User: What surface does this minibinder cover on its target, a universal stress protein from Nitrosopumilales?

Target: MVITTKKILVPLDGSKNALRGLDMAIHIARQSHGTITALSVKSVPGIYALHPLGFLDFNSMTEIKKLLDEAKLRAAKRGIQLTGKTIAGDPGYDIARFANNSKNGIDLVVIGARGRSPAKEFILGSVSNYVVHKSKKPVLVVK

Starting binder: SEEAFNEAEKIIDKIDAGDDVVDTKEFKKLMKALGTKAAKEAIKKVKKLEKIFSDDDPLLFSPVALRPELKYIRKEANQ

A model of the two together, with the target as the first chain:
């Protein structure tokens, strides 16, 4: 099987680890002449997922949009097209599901080893660990 | 309304047929079928968010996060 790196998925949550993941993905995309899909997943609380005031909060969602716009600029400065997407859902599950859906055309997932949590876990945070376990696509974990 | 339920059923059928997310237009249709006070408030908030998220940078909703509401709409549509 020949693995191409034409479309790279980069989960973003605003952390330094996610930013290092983005920089690595840009480097790879420059070599492969690829593009980046940046995915931000807003966690939706429990059984009241349709009590939407919390996760649909305008300020928090505009912060996500700003994060994606900054990522677009960062990639564009290196000559790389980046498309942003935001999913309200469950971070690990929806990152893996997005990567695994053939309609999205993802060739590689580049993810930071940990998210916003302090480095209390040995190698992987819970989200990156879930994605490594569940992704059918290659996953590059960036420390 | 009956129209709202018919539109919601089409969206549920799409989700059941594939591993898809729901966009803001579909989310609003599902909320109209649900009809609760919370659903009406969600529609208002999503309409405001549509001004900052575009078709090129969309806001999407995971079917996993909507599962209880999809089940409820299915049940009501069968009556």
């Amino acid at each position: 099987m020949v693995i191409t790196t034409k479309k790279i998925l980069v989960p973003l949550d605003g952390s330094k680890n996610a930013l290092r993941g983005l920089d690595m993905a840009i480097h790879i995309a420059r070599q492969s002449h690829g593009t980046i899909t940046a995915l931000s997943v807003k966690s939706v609380p429990g059984i009241y997922a349709l009590h939407p005031l919390g996760f649909l909060d305008f300020n928090s969602m505009t912060e996500i949009k700003k994060l994606l716009d900054e990522a677009k600029l960062r990639a564009a400065k290196r000559g790389i097209q980046l498309t942003g997407k935001t999913i309200a859902g469950d971070p690990g599950y929806d990152i893996a599901r997005f990567a695994n859906n053939s309609k999205n055309g993802i060739d590689l997932v580049v993810i930071g080893a940990r998210g916003r949590s302090p480095a209390k876990e040995f190698i992987l945070g819970s989200v990156s660990n879930y994605v490594v376990h569940k992704s059918k696509k290659p996953v590059l974990v960036v420390k | 309304s009956e129209e709202a339920f018919n539109e919601a059923e089409k969206i549920i059928d799409k989700i059941d047929a594939g591993d898809d997310v729901v966009d803001t237009k579909e989310f609003k249709k599902l909320m109209k079928a649900l009809g609760t006070k919370a659903a009406k408030e969600a529609i208002k908030k999503v309409k405001k968010l549509e001004k900052i998220f575009s078709d090129d940078d969309p806001l999407l909703f995971s079917p996993v996060a909507l599962r209880p509401e999809l089940k409820y709409i299915r049940k009501e549509a069968n009556q």

Advisor: It covers a greasy patch formed by target L53, L56, F58 and M61, extends past K65, and pairs backbone to backbone with the target strand at T86 and A88. All structures and binding changes here are computed predictions, not experimental observations.

User: What happens with the binder replacements I52T and F53I?

Advisor: Computed binding goes down sharply. Binder position 52, in the third helix, keeps target F58 but loses T62, while loop position 53 gives up M61, K65 and T86. The smaller side chains probably cover less surface, though their effects cannot be separated.

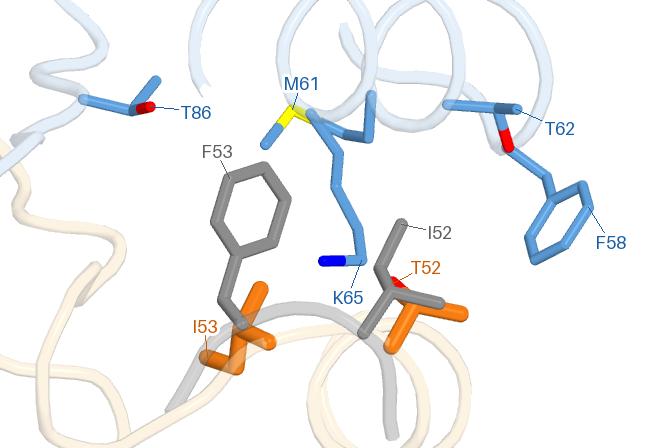
I52T and F53I near target F58, M61 and K65, with old side chains gray, new ones orange and target residues blue. Dashes in these pictures mark polar contacts in a single prediction; the text follows the consensus of the predictions, so the two can differ.

User: And F53L alone?

Advisor: This variant ranks lower. Leucine still meets target M61 and K65 but misses T86, suggesting that hydrophobicity without the ring's reach is not enough.

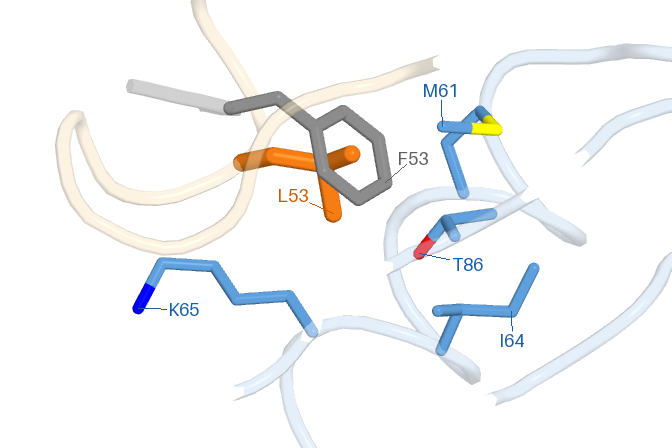
F53L with target M61, I64, K65 and T86.

User: What about P58W in the same loop?

Advisor: It is predicted to weaken binding. The backbone hydrogen bond to target T86 survives, but tryptophan loses proline's contact with K85. Proline may also stiffen the approach to the binder's strand.

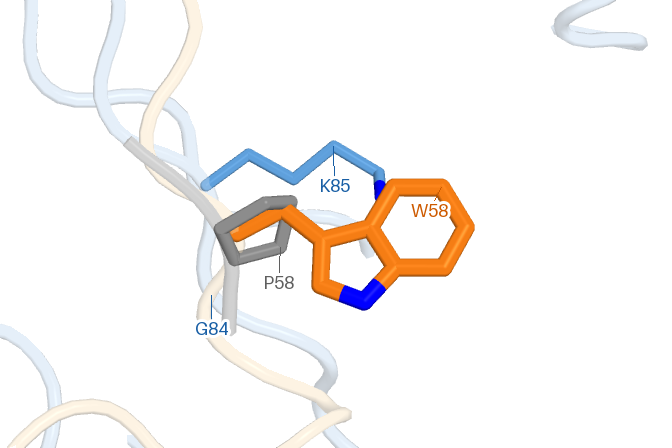
P58W beside target G84 and K85.

User: How does F61A fare?

Advisor: It is a much poorer predicted binder. From the binder's strand, phenylalanine reaches target F55, L56 and A88, whereas alanine touches only L53. Removing the ring probably leaves a hydrophobic gap.

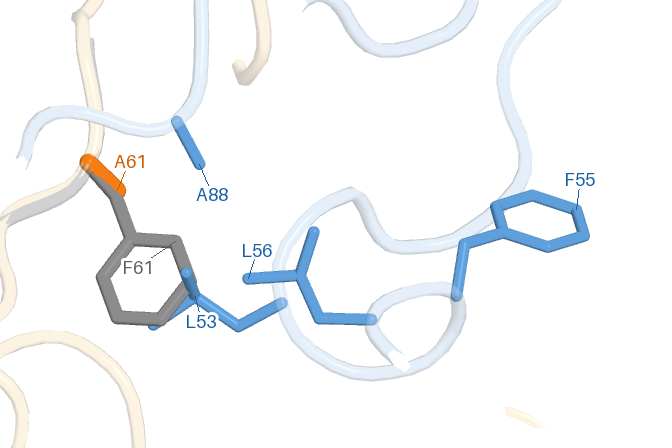
F61A among target L53, F55, L56 and A88.

User: What does P63E do?

Advisor: Computed binding is about the same. In the fourth helix, proline has no lasting target contact, and glutamate adds a hydrogen bond to target Y93. Lost contacts with target F55 and L56 elsewhere may offset it.

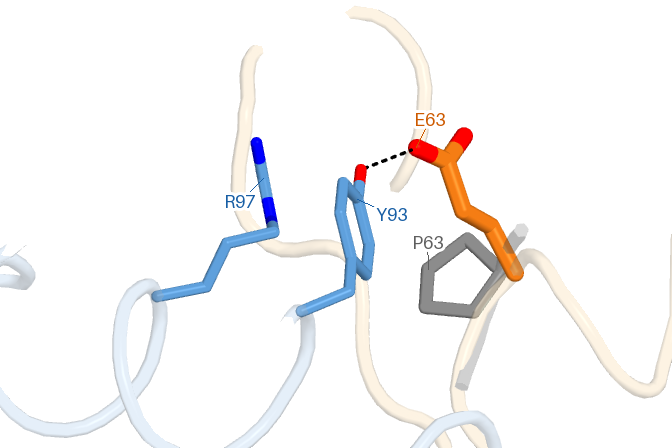
P63E near target Y93 and R97.

User: And F53Q with D56Y?

Advisor: The pair is expected to reduce affinity greatly. Glutamine loses all the phenylalanine's contacts. Loop position 56, which only grazed target T83 and G84, now lies against K65 and L68, while binder D57 loses its salt bridge to K65. The missing ring is a plausible cause, but it is not isolated here.

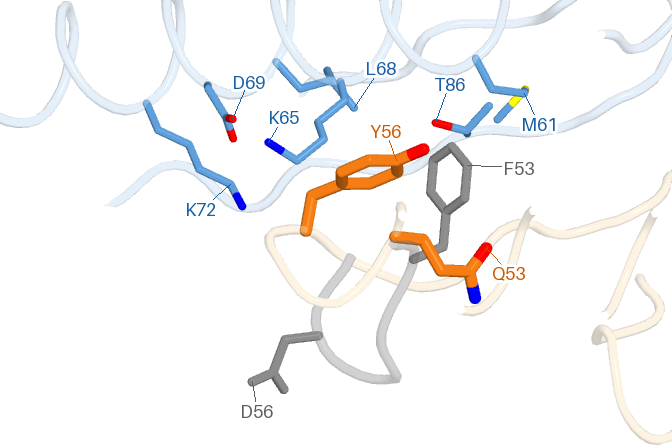
D56Y and F53Q near target M61, K65 and L68, with the old binder laid onto the new pose.

User: What about L49E with A65V?

Advisor: This variant ranks far lower. In the third helix, position 49 loses target L56 and puts a charge against F58 and M61. In the fourth, valine keeps target V44 and adds G89. Burying glutamate seems the likelier problem, though either replacement could contribute.

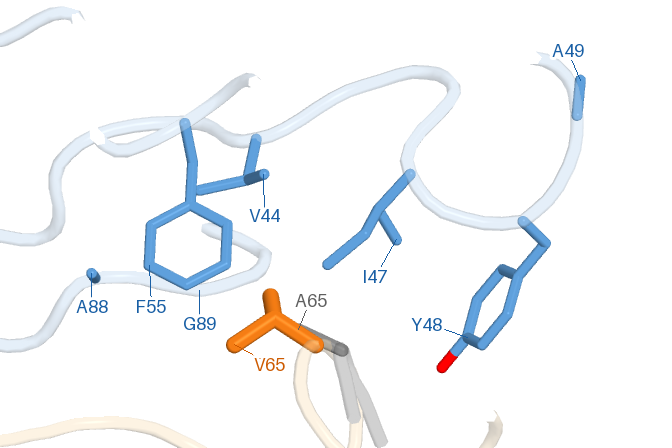
A65V with target residues including V44, A88 and G89.

User: How does V46Y do?

Advisor: It is predicted to weaken binding substantially. Valine in the third helix rests against target L56, but tyrosine finds no stable partner, and binder K48, F53 and P58 each lose a contact. Its long side chain may fit poorly here.

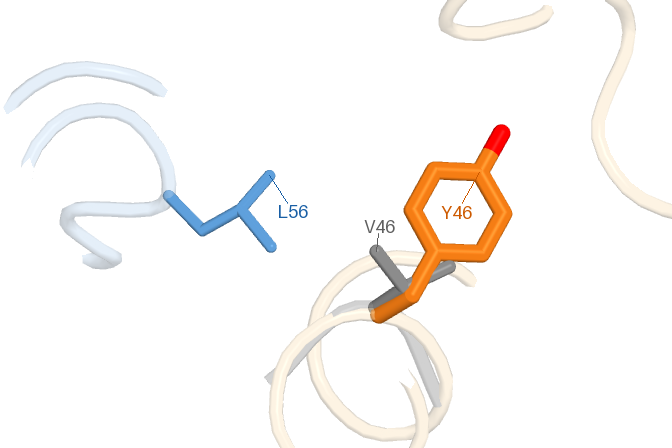
V46Y beside target L56.

User: And D19S with L34Y?

Advisor: The ranking is essentially unchanged. Loop position 19, previously without a steady partner, gains a backbone hydrogen bond with target R97. Position 34, in the second helix, makes no regular target contact in either form.

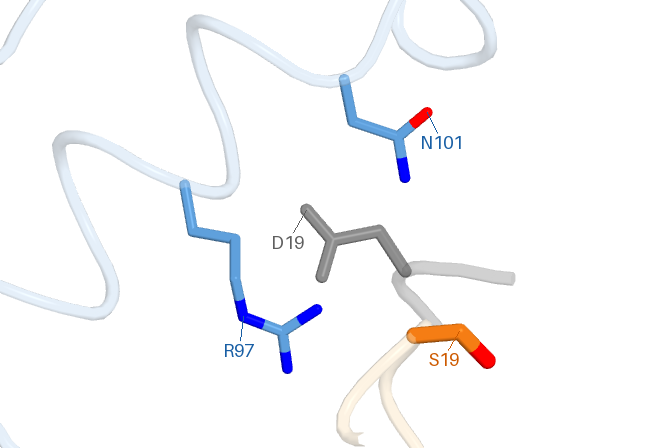
D19S near target R97 and N101.

User: What about A38V with L59R?

Advisor: Computed binding holds level. Position 38, in the third helix, loses only a glancing touch with target P52. On the strand, arginine keeps leucine's contacts with target M61 and T86, adds A88 and hydrogen-bonds to T86. Its long aliphatic stem may stand in for leucine.

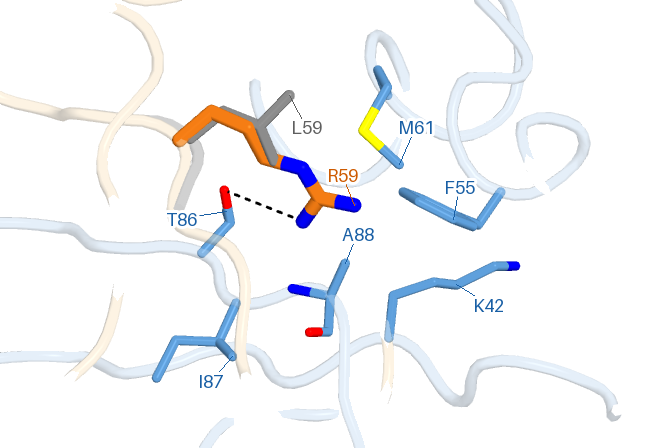
L59R with target residues including M61, T86 and A88.

User: What do A39G and D57M do together?

Advisor: They are expected to enhance affinity, and this variant becomes the current lead. Position 39, in the third helix, has no steady target contact before or after. Loop residue D57 formed salt bridges with target K65 and K72 and a hydrogen bond to G84, but sat near the negative D69. Methionine instead nestles against K65, L68 and G84. Nonpolar contact and relief of repulsion plausibly outweigh the lost bonds, although neither replacement is tested alone.

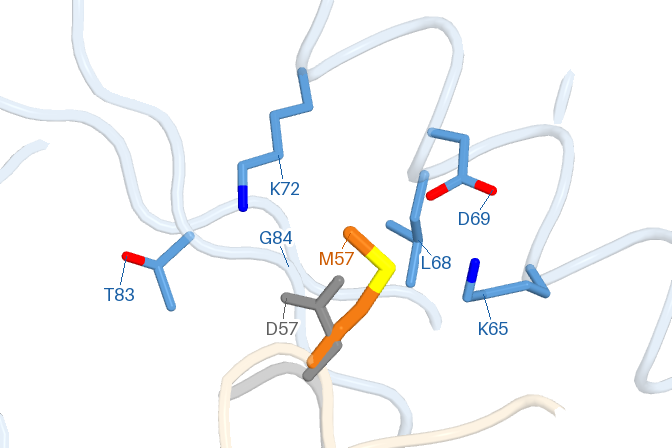
D57M with target K65, L68, D69, K72 and G84.

User: Building on that, what about L59Q?

Advisor: It ranks below the current lead. Glutamine keeps target T86 but loses M61. Leucine and arginine both reach that methionine, so the contact appears to matter.

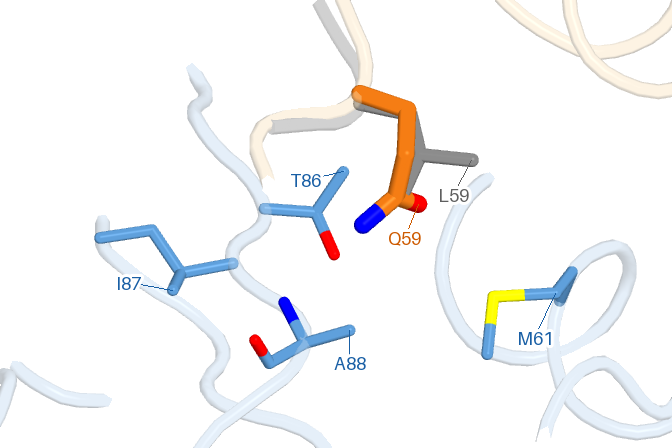
L59Q near target M61, T86 and A88.

User: And F53T?

Advisor: Computed binding falls steeply. The current lead's phenylalanine lies against target M61 and K65, and small, polar threonine probably cannot fill that space. The variant has no reliably predicted placement, so its contacts are uncertain.

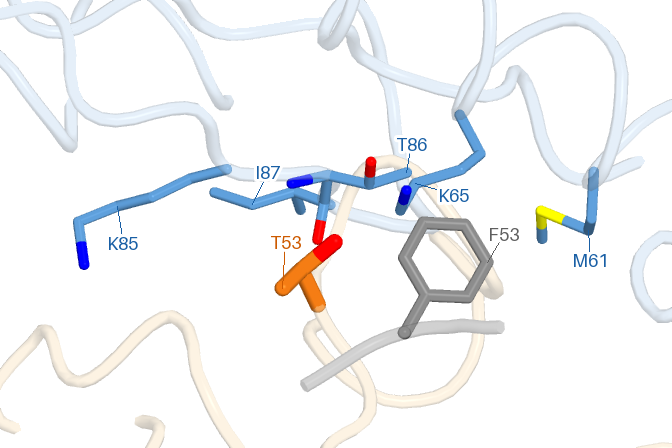
F53T near target M61, K65 and T86, with the variant laid onto the earlier design's pose.

User: How about D56E with M57K?

Advisor: This is a far poorer predicted binder. Position 56 still only skims the target. Lysine forms a salt bridge with target D69 but surrenders methionine's contacts with K65, L68 and G84. That trade, near two target lysines, may explain the drop, though D56E could share in it.

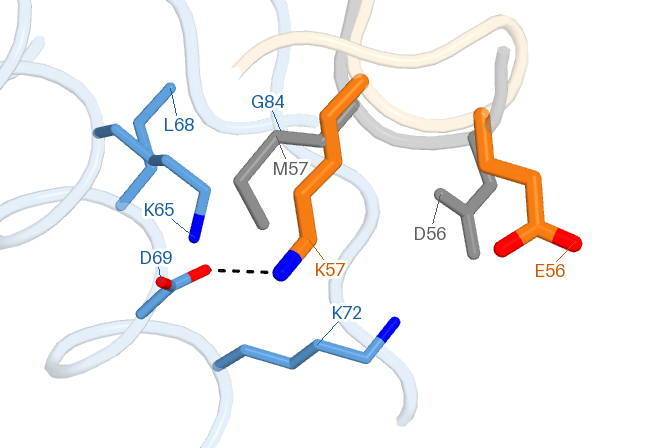
M57K and D56E near target K65, L68, D69 and K72.

User: What does S62E do?

Advisor: It is expected to reduce affinity markedly. Serine, just past the binder's strand, hydrogen-bonds to target D94. Glutamate keeps the backbone bond to A88 and gains a salt bridge with R97, but presses its negative charge against D94, which probably costs more. Binder V64 also loses target Y93.

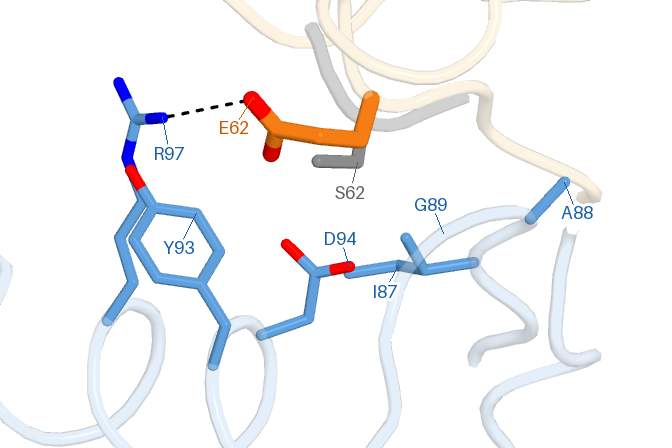
S62E with target A88, Y93, D94 and R97.

User: And V46H?

Advisor: It is predicted to strengthen binding and becomes the current lead. Position 46 switches from target L56 to L53, while binder D16 gains bonds to target Y93 and R97. The compact ring may fit where tyrosine does not, but the contacts only partly explain the gain.

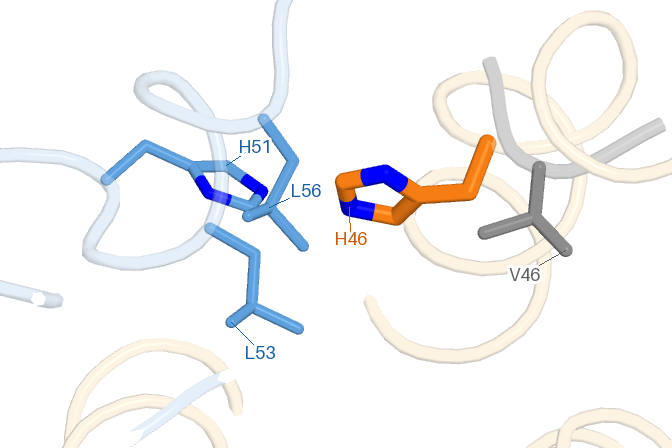
V46H near target H51, L53 and L56.

User: What about D19N with K75E?

Advisor: Computed binding barely moves. Asparagine keeps the contacts that D19 has with target R97 and N101 in the current lead, except the R97 salt bridge, which therefore seems dispensable. Position 75, in the fourth helix, has no persistent target partner either way.

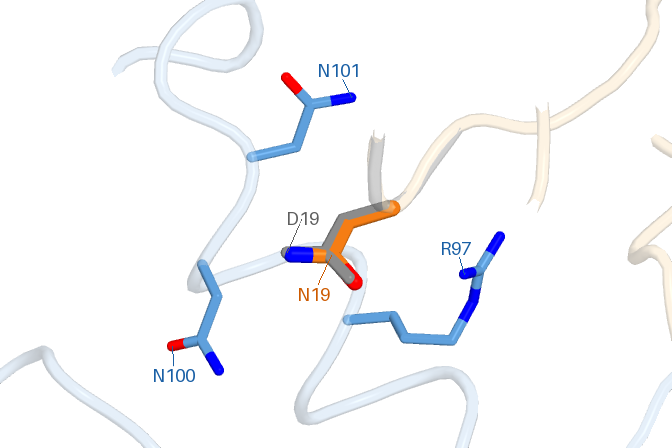
D19N with target R97, N100 and N101.

User: Which design comes out best?

Advisor: The one carrying A39G, V46H and D57M ranks above the start and has a confidently predicted interface.

Final binder: SEEAFNEAEKIIDKIDAGDDVVDTKEFKKLMKALGTKAGKEAIKKHKKLEKIFSDDMPLLFSPVALRPELKYIRKEANQ

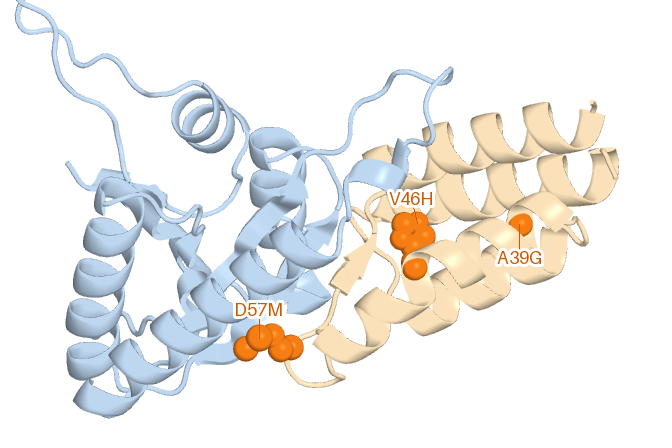
The final complex, with the target pale blue, the binder pale orange and side chains that differ from the start as orange spheres.

User: So what does this target want from a binder?

Advisor: The predictions favor hydrophobic coverage of target L53, L56, F58 and M61, alongside backbone pairing with T86 and A88. Binder F53 and F61 have the clearest support as large aromatic anchors, with L49 and I52 likely helping. Favored too are proline at 58, a side chain at 59 that reaches target M61, serine at 62 facing target D94, histidine at 46 and, on evidence from paired replacements, methionine at 57.

They disfavor shrinking the aromatic anchors, tyrosine at 46, glutamate at 62 and probably charge at 49 or 57. Here, a new salt bridge does not appear to make up for lost nonpolar contact or a nearby like charge.